Mutations in a nanobody designed against a Streptomyces zinc-ribbon protein

The target is a zinc-ribbon domain-containing protein from Streptomyces, with the sequence MGYELRAQYAEGASPSSAGPLLEIWHMTEEGETQALCGRRLDPAAWTQPSTAWGTPAADPFCRECGVRYLRMGVG

The starting nanobody, numbered sequentially along its chain, is EVQLVESGGGLVQPGRSLTLSCAASGFSIRYYVMGWYRQAPGKQRELVAAIFADISVSADSVKGRFTISRDNAKNSIYLQMNSLRPEDTALYYCAARDPGNTDEYYWGQGTQVTVSS

The two are predicted to dock like this:
Amino acid sequence: MGYELRAQYAEGASPSSAGPLLEIWHMTEEGETQALCGRRLDPAAWTQPSTAWGTPAADPFCRECGVRYLRMGVG
Amino acid sequence: EVQLVESGGGLVQPGRSLTLSCAASGFSIRYYVMGWYRQAPGKQRELVAAIFADISVSADSVKGRFTISRDNAKNSIYLQMNSLRPEDTALYYCAARDPGNTDEYYWGQGTQVTVSS
């Protein structure tokens, strides 16, 4: 199962806006728009590889997404 | 070659404490989700605690008693186990996984913890 990061923008902003205002990064399954925390995200929002988690490129990062991801067990 | 080597297991009396260590080689733990898992005979392996960046979690069964920590300079993680109970008896495994991939795990061989009178 692959995961990626997807942006949440400030209310009213979008990736098509001139100078979109990033609010926070979330984690989703690849290609999905609902974050692990349950928040629905814009399908057109910027994404980046999950390897950005824990770096400045993904700051700030949704803490609930991190908690949910860490609790995932092995099969 | 990726290796995870657990140590610190043993036989202890109920109510006592024990610290497990896991030394990693062949990769930097800074970039991986690191965790402790345990498996008792006849039971499924279960998550005990996990850590990545500034976020850590623990299983409800050990909450308040077990604490995971990491030392990036020593490329190691630890599990502090306090107030041990007989039901904590298990083989304890260190594990690493890519933060974007839940299907690809690296496992140690495990260290036995036995809590008995």

All structures and effects on binding described here are predicted by computation, and none has been measured.

The first mutant puts proline in place of Ile51 in the nanobody's CDR2 loop and isoleucine in place of Thr102 in CDR3. Ile51 grazes target Leu70, while Thr102 rests against target Tyr3 and Tyr69. The pair is predicted to be very harmful, and the starting design remains the baseline. No reliable arrangement of the complex emerges. Proline may distort the backbone leading into CDR2, but the two effects cannot be separated.

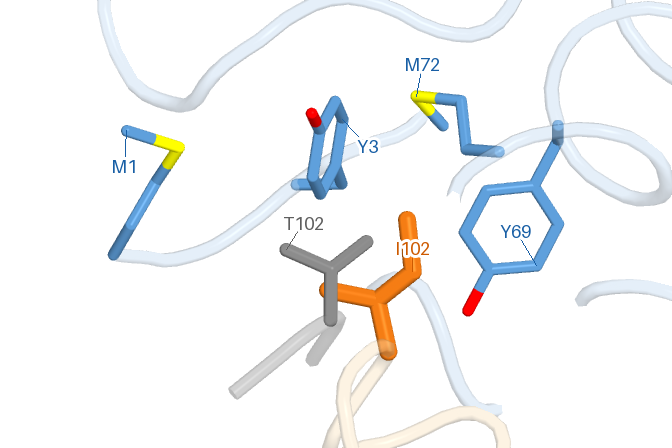
Isoleucine (orange) in place of Thr102 (gray), with target Met1, Tyr3, Tyr69 and Met72 in blue. Only one of the repeated predictions is pictured each time, with dashes for its possible hydrogen bonds; the discussion ignores those that don't recur across predictions.

The second mutant has threonine in place of Ser28 in CDR1 and glutamate in place of Asp98 in CDR3. Ser28 makes no lasting target contact, and Asp98 hydrogen-bonds through its backbone to target Tyr69. These mutations are predicted to be helpful and enter the baseline. Glu98 only brushes target Thr51 and Tyr69, and Thr28 stays uninvolved, but binder Pro99 gains a backbone hydrogen bond to target Ser50. CDR3 may settle more favorably, although contacts elsewhere are lost.

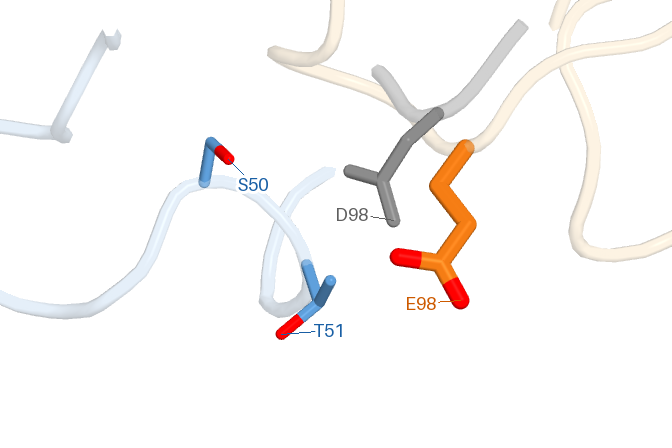
Glutamate in place of Asp98, beside target Ser50 and Thr51.

Next comes histidine in place of Tyr105, a CDR3 residue lying against target Gly73. This single mutation is predicted to be helpful and is carried forward. His105 has no persistent target contact, but binder Tyr37, Leu47 and Asp54 gain contacts with target Val74, Gly73 and Arg63, respectively. The smaller ring may let the target's C-terminal tail approach the nanobody framework.

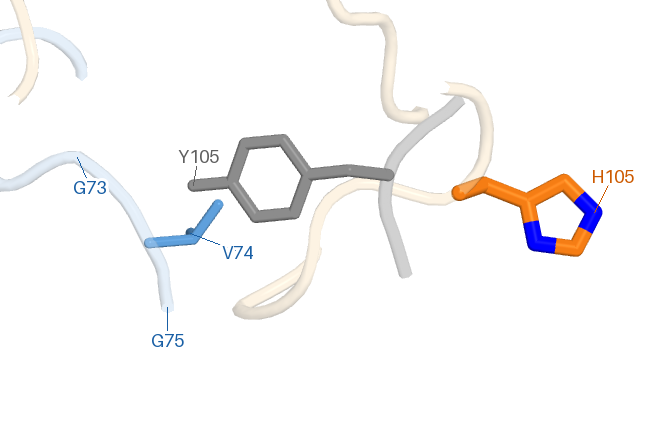
Histidine in place of Tyr105, near target Gly73, Val74 and Gly75.

The fourth mutant carries histidine in place of Phe52 in CDR2 and aspartate in place of Asn101 in CDR3. Phe52 leans on target Trp53 and Gly54, and the Asn101 backbone bonds to target Tyr69. Predicted to be helpful, the pair joins the baseline. His52 still meets Trp53 and adds a hydrogen bond to its backbone, which a phenyl ring cannot make, while Asp101 keeps the Tyr69 bond. The added bond is a plausible explanation, though neither mutation is tested alone.

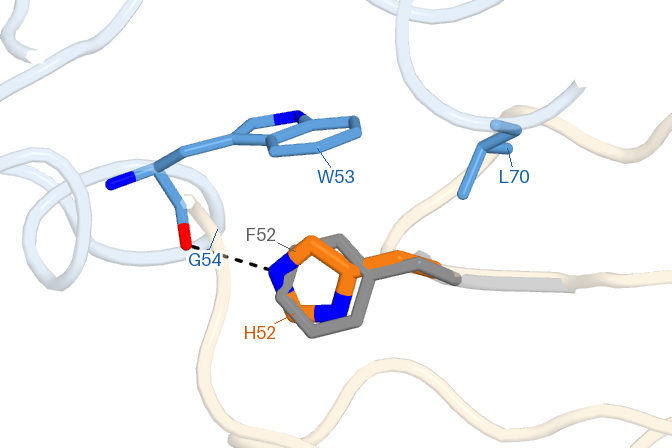
Histidine in place of Phe52, with target Trp53, Gly54 and Leu70.

Leucine in place of His52 is then combined with isoleucine in place of Gly100 in CDR3. The histidine bonds to target Trp53, and the glycine backbone to target Tyr69. The combination is predicted to be strongly harmful and is dropped. Leu52 touches Trp53 without the hydrogen bond, Ile100 only skims the target, and binder Asp60 loses its salt bridge to target Arg71. Lost polar contacts and extra bulk in the loop may both contribute.

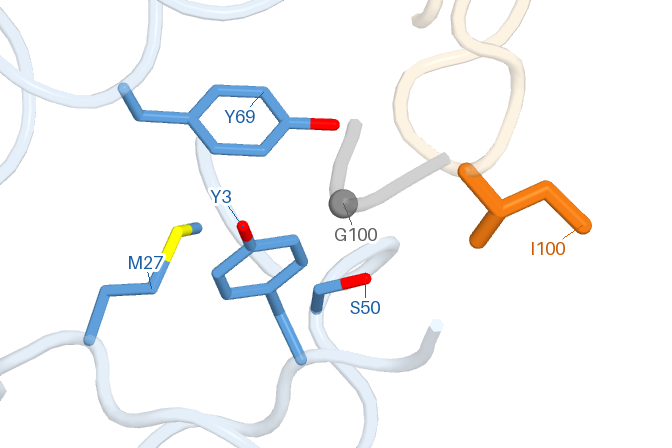
Isoleucine in place of Gly100, with target Tyr3, Met27, Ser50 and Tyr69.

The sixth mutant introduces arginine in place of Val33 in CDR1 and tyrosine in place of Ala53 in CDR2. Val33 sits against target Leu70, and Ala53 lightly touches target Trp53 and Gly54. This pair is predicted to be very harmful and is not kept. Arg33 bonds to the Leu70 backbone and Tyr53 meets Gly54, but the binder's His52 hydrogen bond and Asp60 salt bridge disappear. The larger side chains may displace their neighbors.

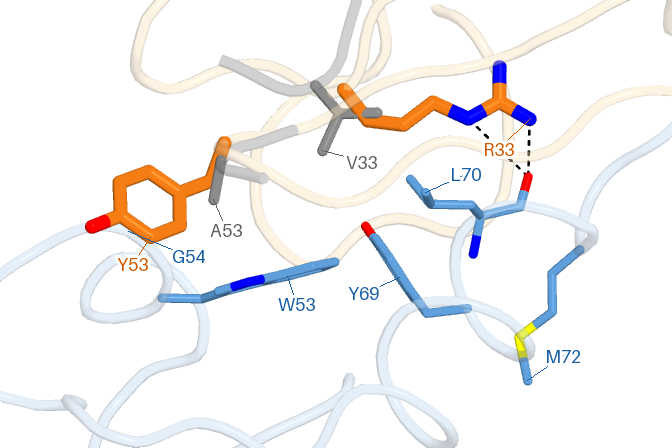
Arginine in place of Val33 and tyrosine in place of Ala53, with target Trp53, Gly54 and Leu70.

Another mutant pairs glutamine in place of Val57 in CDR2 with isoleucine in place of Arg97 in CDR3. Val57 nestles against Val67, Leu70 and Arg71 on a target helix, while Arg97 lies along target Tyr69 and hydrogen-bonds to it. The baseline stands, as the mutations are predicted to be highly harmful. Gln57 keeps the same neighbors, whereas Ile97 loses regular contact with the target. A polar amide may suit this largely hydrophobic patch poorly.

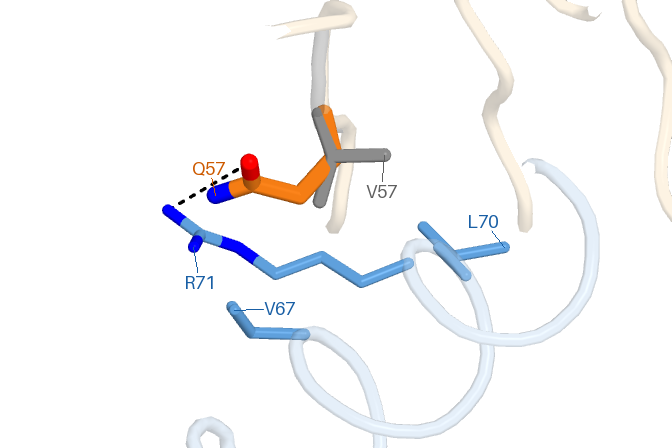
Glutamine in place of Val57, beside target Val67, Leu70 and Arg71.

The eighth mutant has histidine in place of Ala53 and isoleucine in place of Asp103 in CDR3. The alanine makes glancing contact with target Trp53 and Gly54, as does the aspartate with target Val74. The pair is predicted to be harmless but brings no gain, so it is not adopted. His53 rests on Gly54 and Ile103 still only grazes Val74, suggesting that both lie at the rim of the interface.

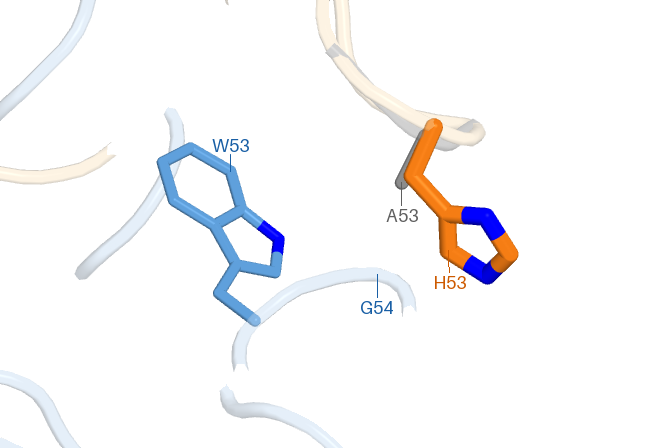
Histidine in place of Ala53, near target Trp53 and Gly54.

Aspartate in place of Ser58 alters a CDR2 residue whose backbone hydrogen-bonds to target Arg71. It is predicted to be neutral, leaving the baseline unchanged. Asp58 keeps that bond and forms no salt bridge, so the contact appears largely independent of the side chain.

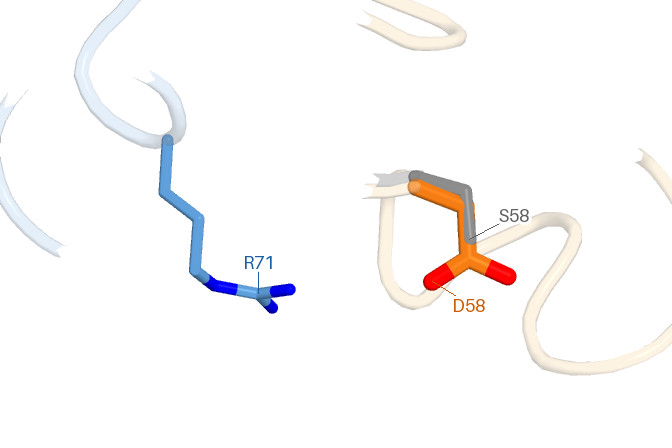
Aspartate in place of Ser58, beside target Arg71.

The tenth mutant places two larger residues in CDR2, isoleucine in place of Ala50 and phenylalanine in place of Ser58. Ala50 contacts target Leu70, and Ser58 bonds to target Arg71. Together they are predicted to be harmless, without improving on the baseline. Ile50 still meets Leu70, while Phe58 gives up the bond and brushes target Val74. Binder Asp60 loses its salt bridge, but binder Asp54 gains one with target Arg63, so gains and losses may cancel.

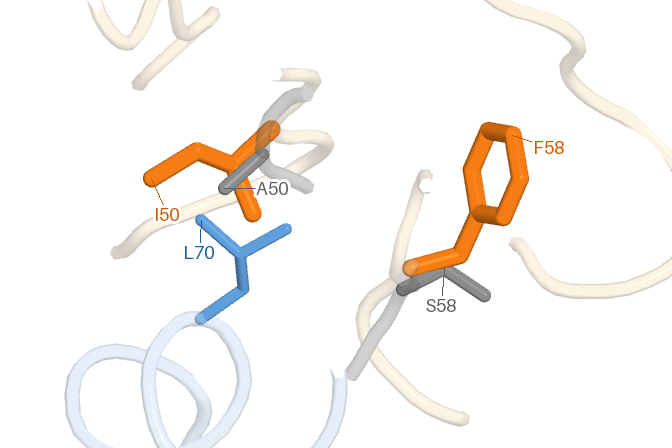
Isoleucine in place of Ala50 and phenylalanine in place of Ser58, with target Leu70.

Glycine in place of Ser58 is next tried with alanine in place of Gly100. The original residues bond through their backbones to target Arg71 and Tyr69, respectively. Predicted to be severely harmful, the pair is discarded. Gly58 retains its bond, but Ala100 switches to target Ser50, and binder Glu98 and Pro99 lose contact with target Thr51 and Trp53, respectively. This pattern suggests a disturbance in CDR3.

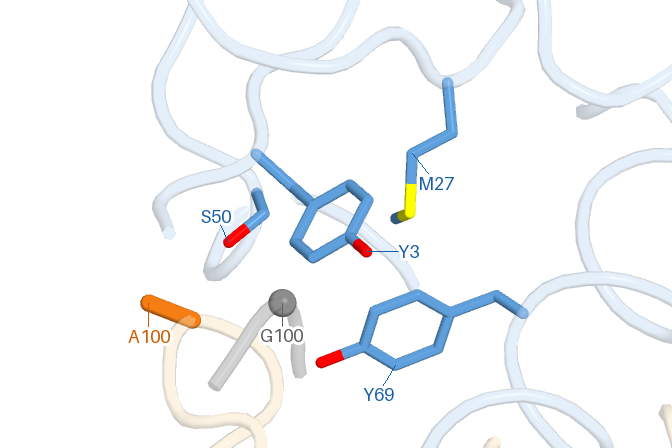
Alanine in place of Gly100, with target Tyr3, Met27, Ser50 and Tyr69.

The twelfth mutant has isoleucine in place of both Arg97, which bonds to target Tyr69, and Asp103, which grazes target Val74. The change is predicted to be neutral and is not retained. Ile97 now lies against Val74, as does binder Trp107, while Ile103 has no stable contact. Since Arg97 is replaceable here, Gln57 becomes the likelier cause of the seventh mutant's decline, although Ile97 sits differently in the two models.

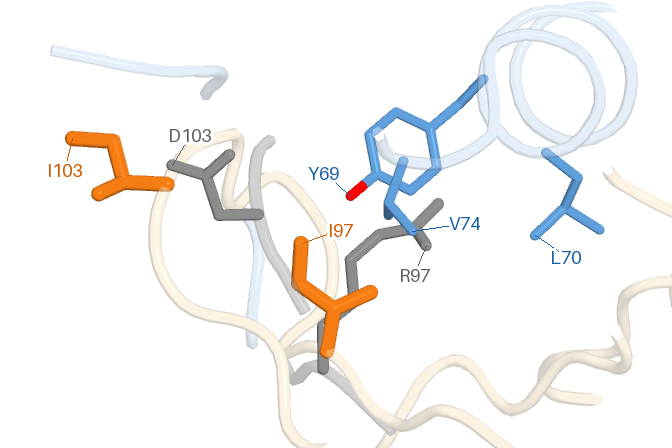
Isoleucine in place of both Arg97 and Asp103, with target Tyr69, Leu70 and Val74.

Arginine in place of Asp103 reverses the charge of a residue that only skims target Val74. The reversal is predicted to be harmless, and the baseline stays as it is. Arg103 makes the same marginal contact, which suggests that charge matters little here.

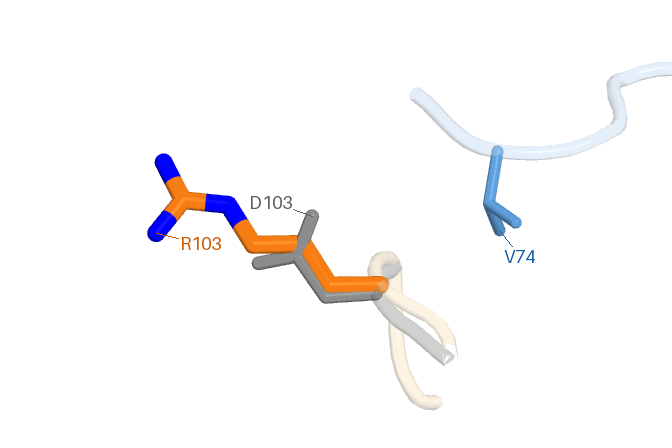
Arginine in place of Asp103, near target Val74.

The fourteenth mutant carries glycine in place of His52 and valine in place of Ile55, both in CDR2. His52 engages target Trp53, and Ile55 spans target Arg63, Gly66, Val67 and Leu70. These mutations are predicted to be very harmful and are set aside. Gly52 scarcely reaches the target, and Val55 gains Trp53 but loses Val67 and Leu70. The smaller residues probably leave this hydrophobic surface poorly covered.

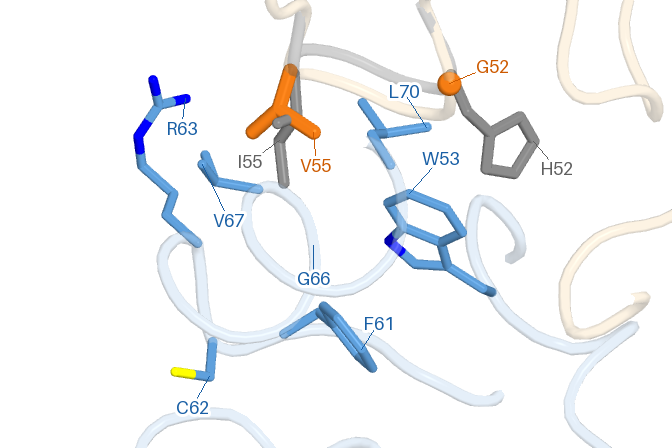
Glycine in place of His52 and valine in place of Ile55, with target Trp53, Arg63, Gly66, Val67 and Leu70.

Tyrosine in place of Val57 then accompanies phenylalanine in place of Pro99. Val57 touches target Val67, Leu70 and Arg71, while Pro99 bonds to target Ser50 and rests against target Thr51 and Trp53. The pair is predicted to be harmful and is left behind. Phe99 reaches target Tyr69 but lacks the Ser50 bond, Tyr57 loses Val67, and binder Ser58 and Asp60 no longer bond to Arg71. The rings may be too bulky to preserve the original fit.

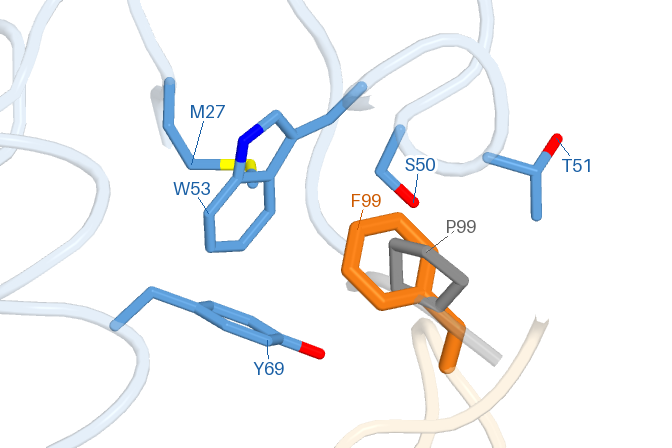
Phenylalanine in place of Pro99, with target Ser50, Thr51, Trp53 and Tyr69.

The sixteenth mutant has only alanine in place of Gly100, whose backbone bonds to target Tyr69. This one added methyl group is predicted to be very harmful and is rejected. The bond again moves to target Ser50, and binder Glu98 leaves target Thr51. Alanine alone could therefore account for the eleventh mutant. The loop probably needs glycine's small size or backbone freedom, which also fits the result with isoleucine.

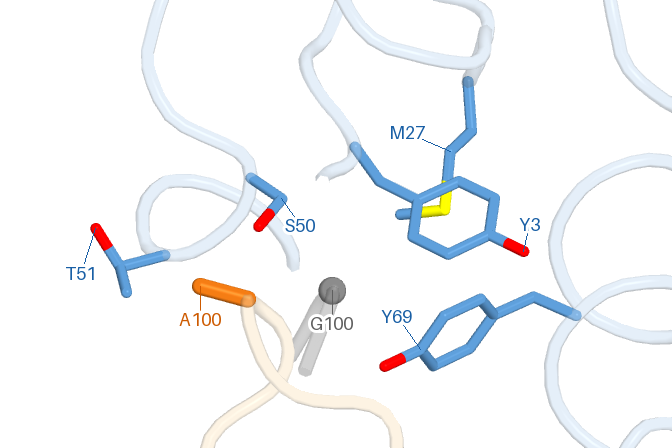
Alanine in place of Gly100, among target Tyr3, Met27, Ser50, Thr51 and Tyr69.

The best design is the fourth mutant, which carries Thr28, His52, Glu98, Asp101 and His105 and is predicted to be far better than the starting nanobody. Its sequence is EVQLVESGGGLVQPGRSLTLSCAASGFTIRYYVMGWYRQAPGKQRELVAAIHADISVSADSVKGRFTISRDNAKNSIYLQMNSLRPEDTALYYCAAREPGDTDEHYWGQGTQVTVSS

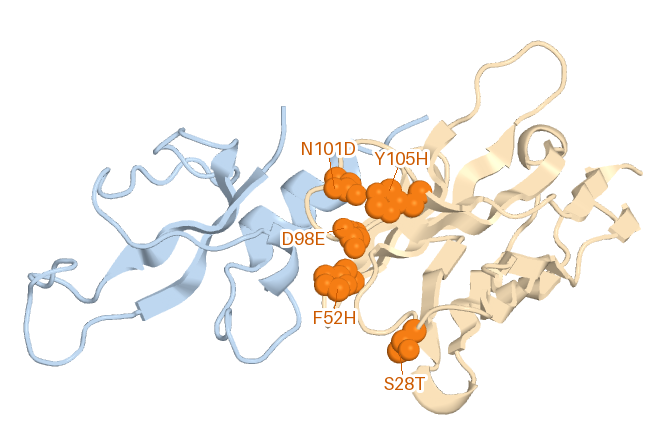
The final complex, with the target in pale blue, the nanobody in pale orange and side chains that differ from the start as orange spheres.

The predictions favor a binder that covers the target helix around Val67 and Leu70 with aliphatic side chains, here Val33, Ile55 and Val57. Beside them, binder position 52 appears to suit a ring that can both touch target Trp53 and hydrogen-bond to its backbone, as histidine does. In CDR3, Pro99 fits against target Thr51 and Trp53, while the backbones of Gly100 and Asp101 hold target Tyr69. Glycine at 100 is the clearest requirement, and histidine is preferred to tyrosine at 105.

Binder positions 58 and 103 accept varied side chains, and Arg97 and the Asp60 salt bridge can each be lost when other contacts form. The models argue against adding a side chain at 100 and, less certainly because the mutations come in pairs, against proline at 51, large or polar residues at 33 and 57, an aromatic ring at 99, and smaller residues at 52 and 55.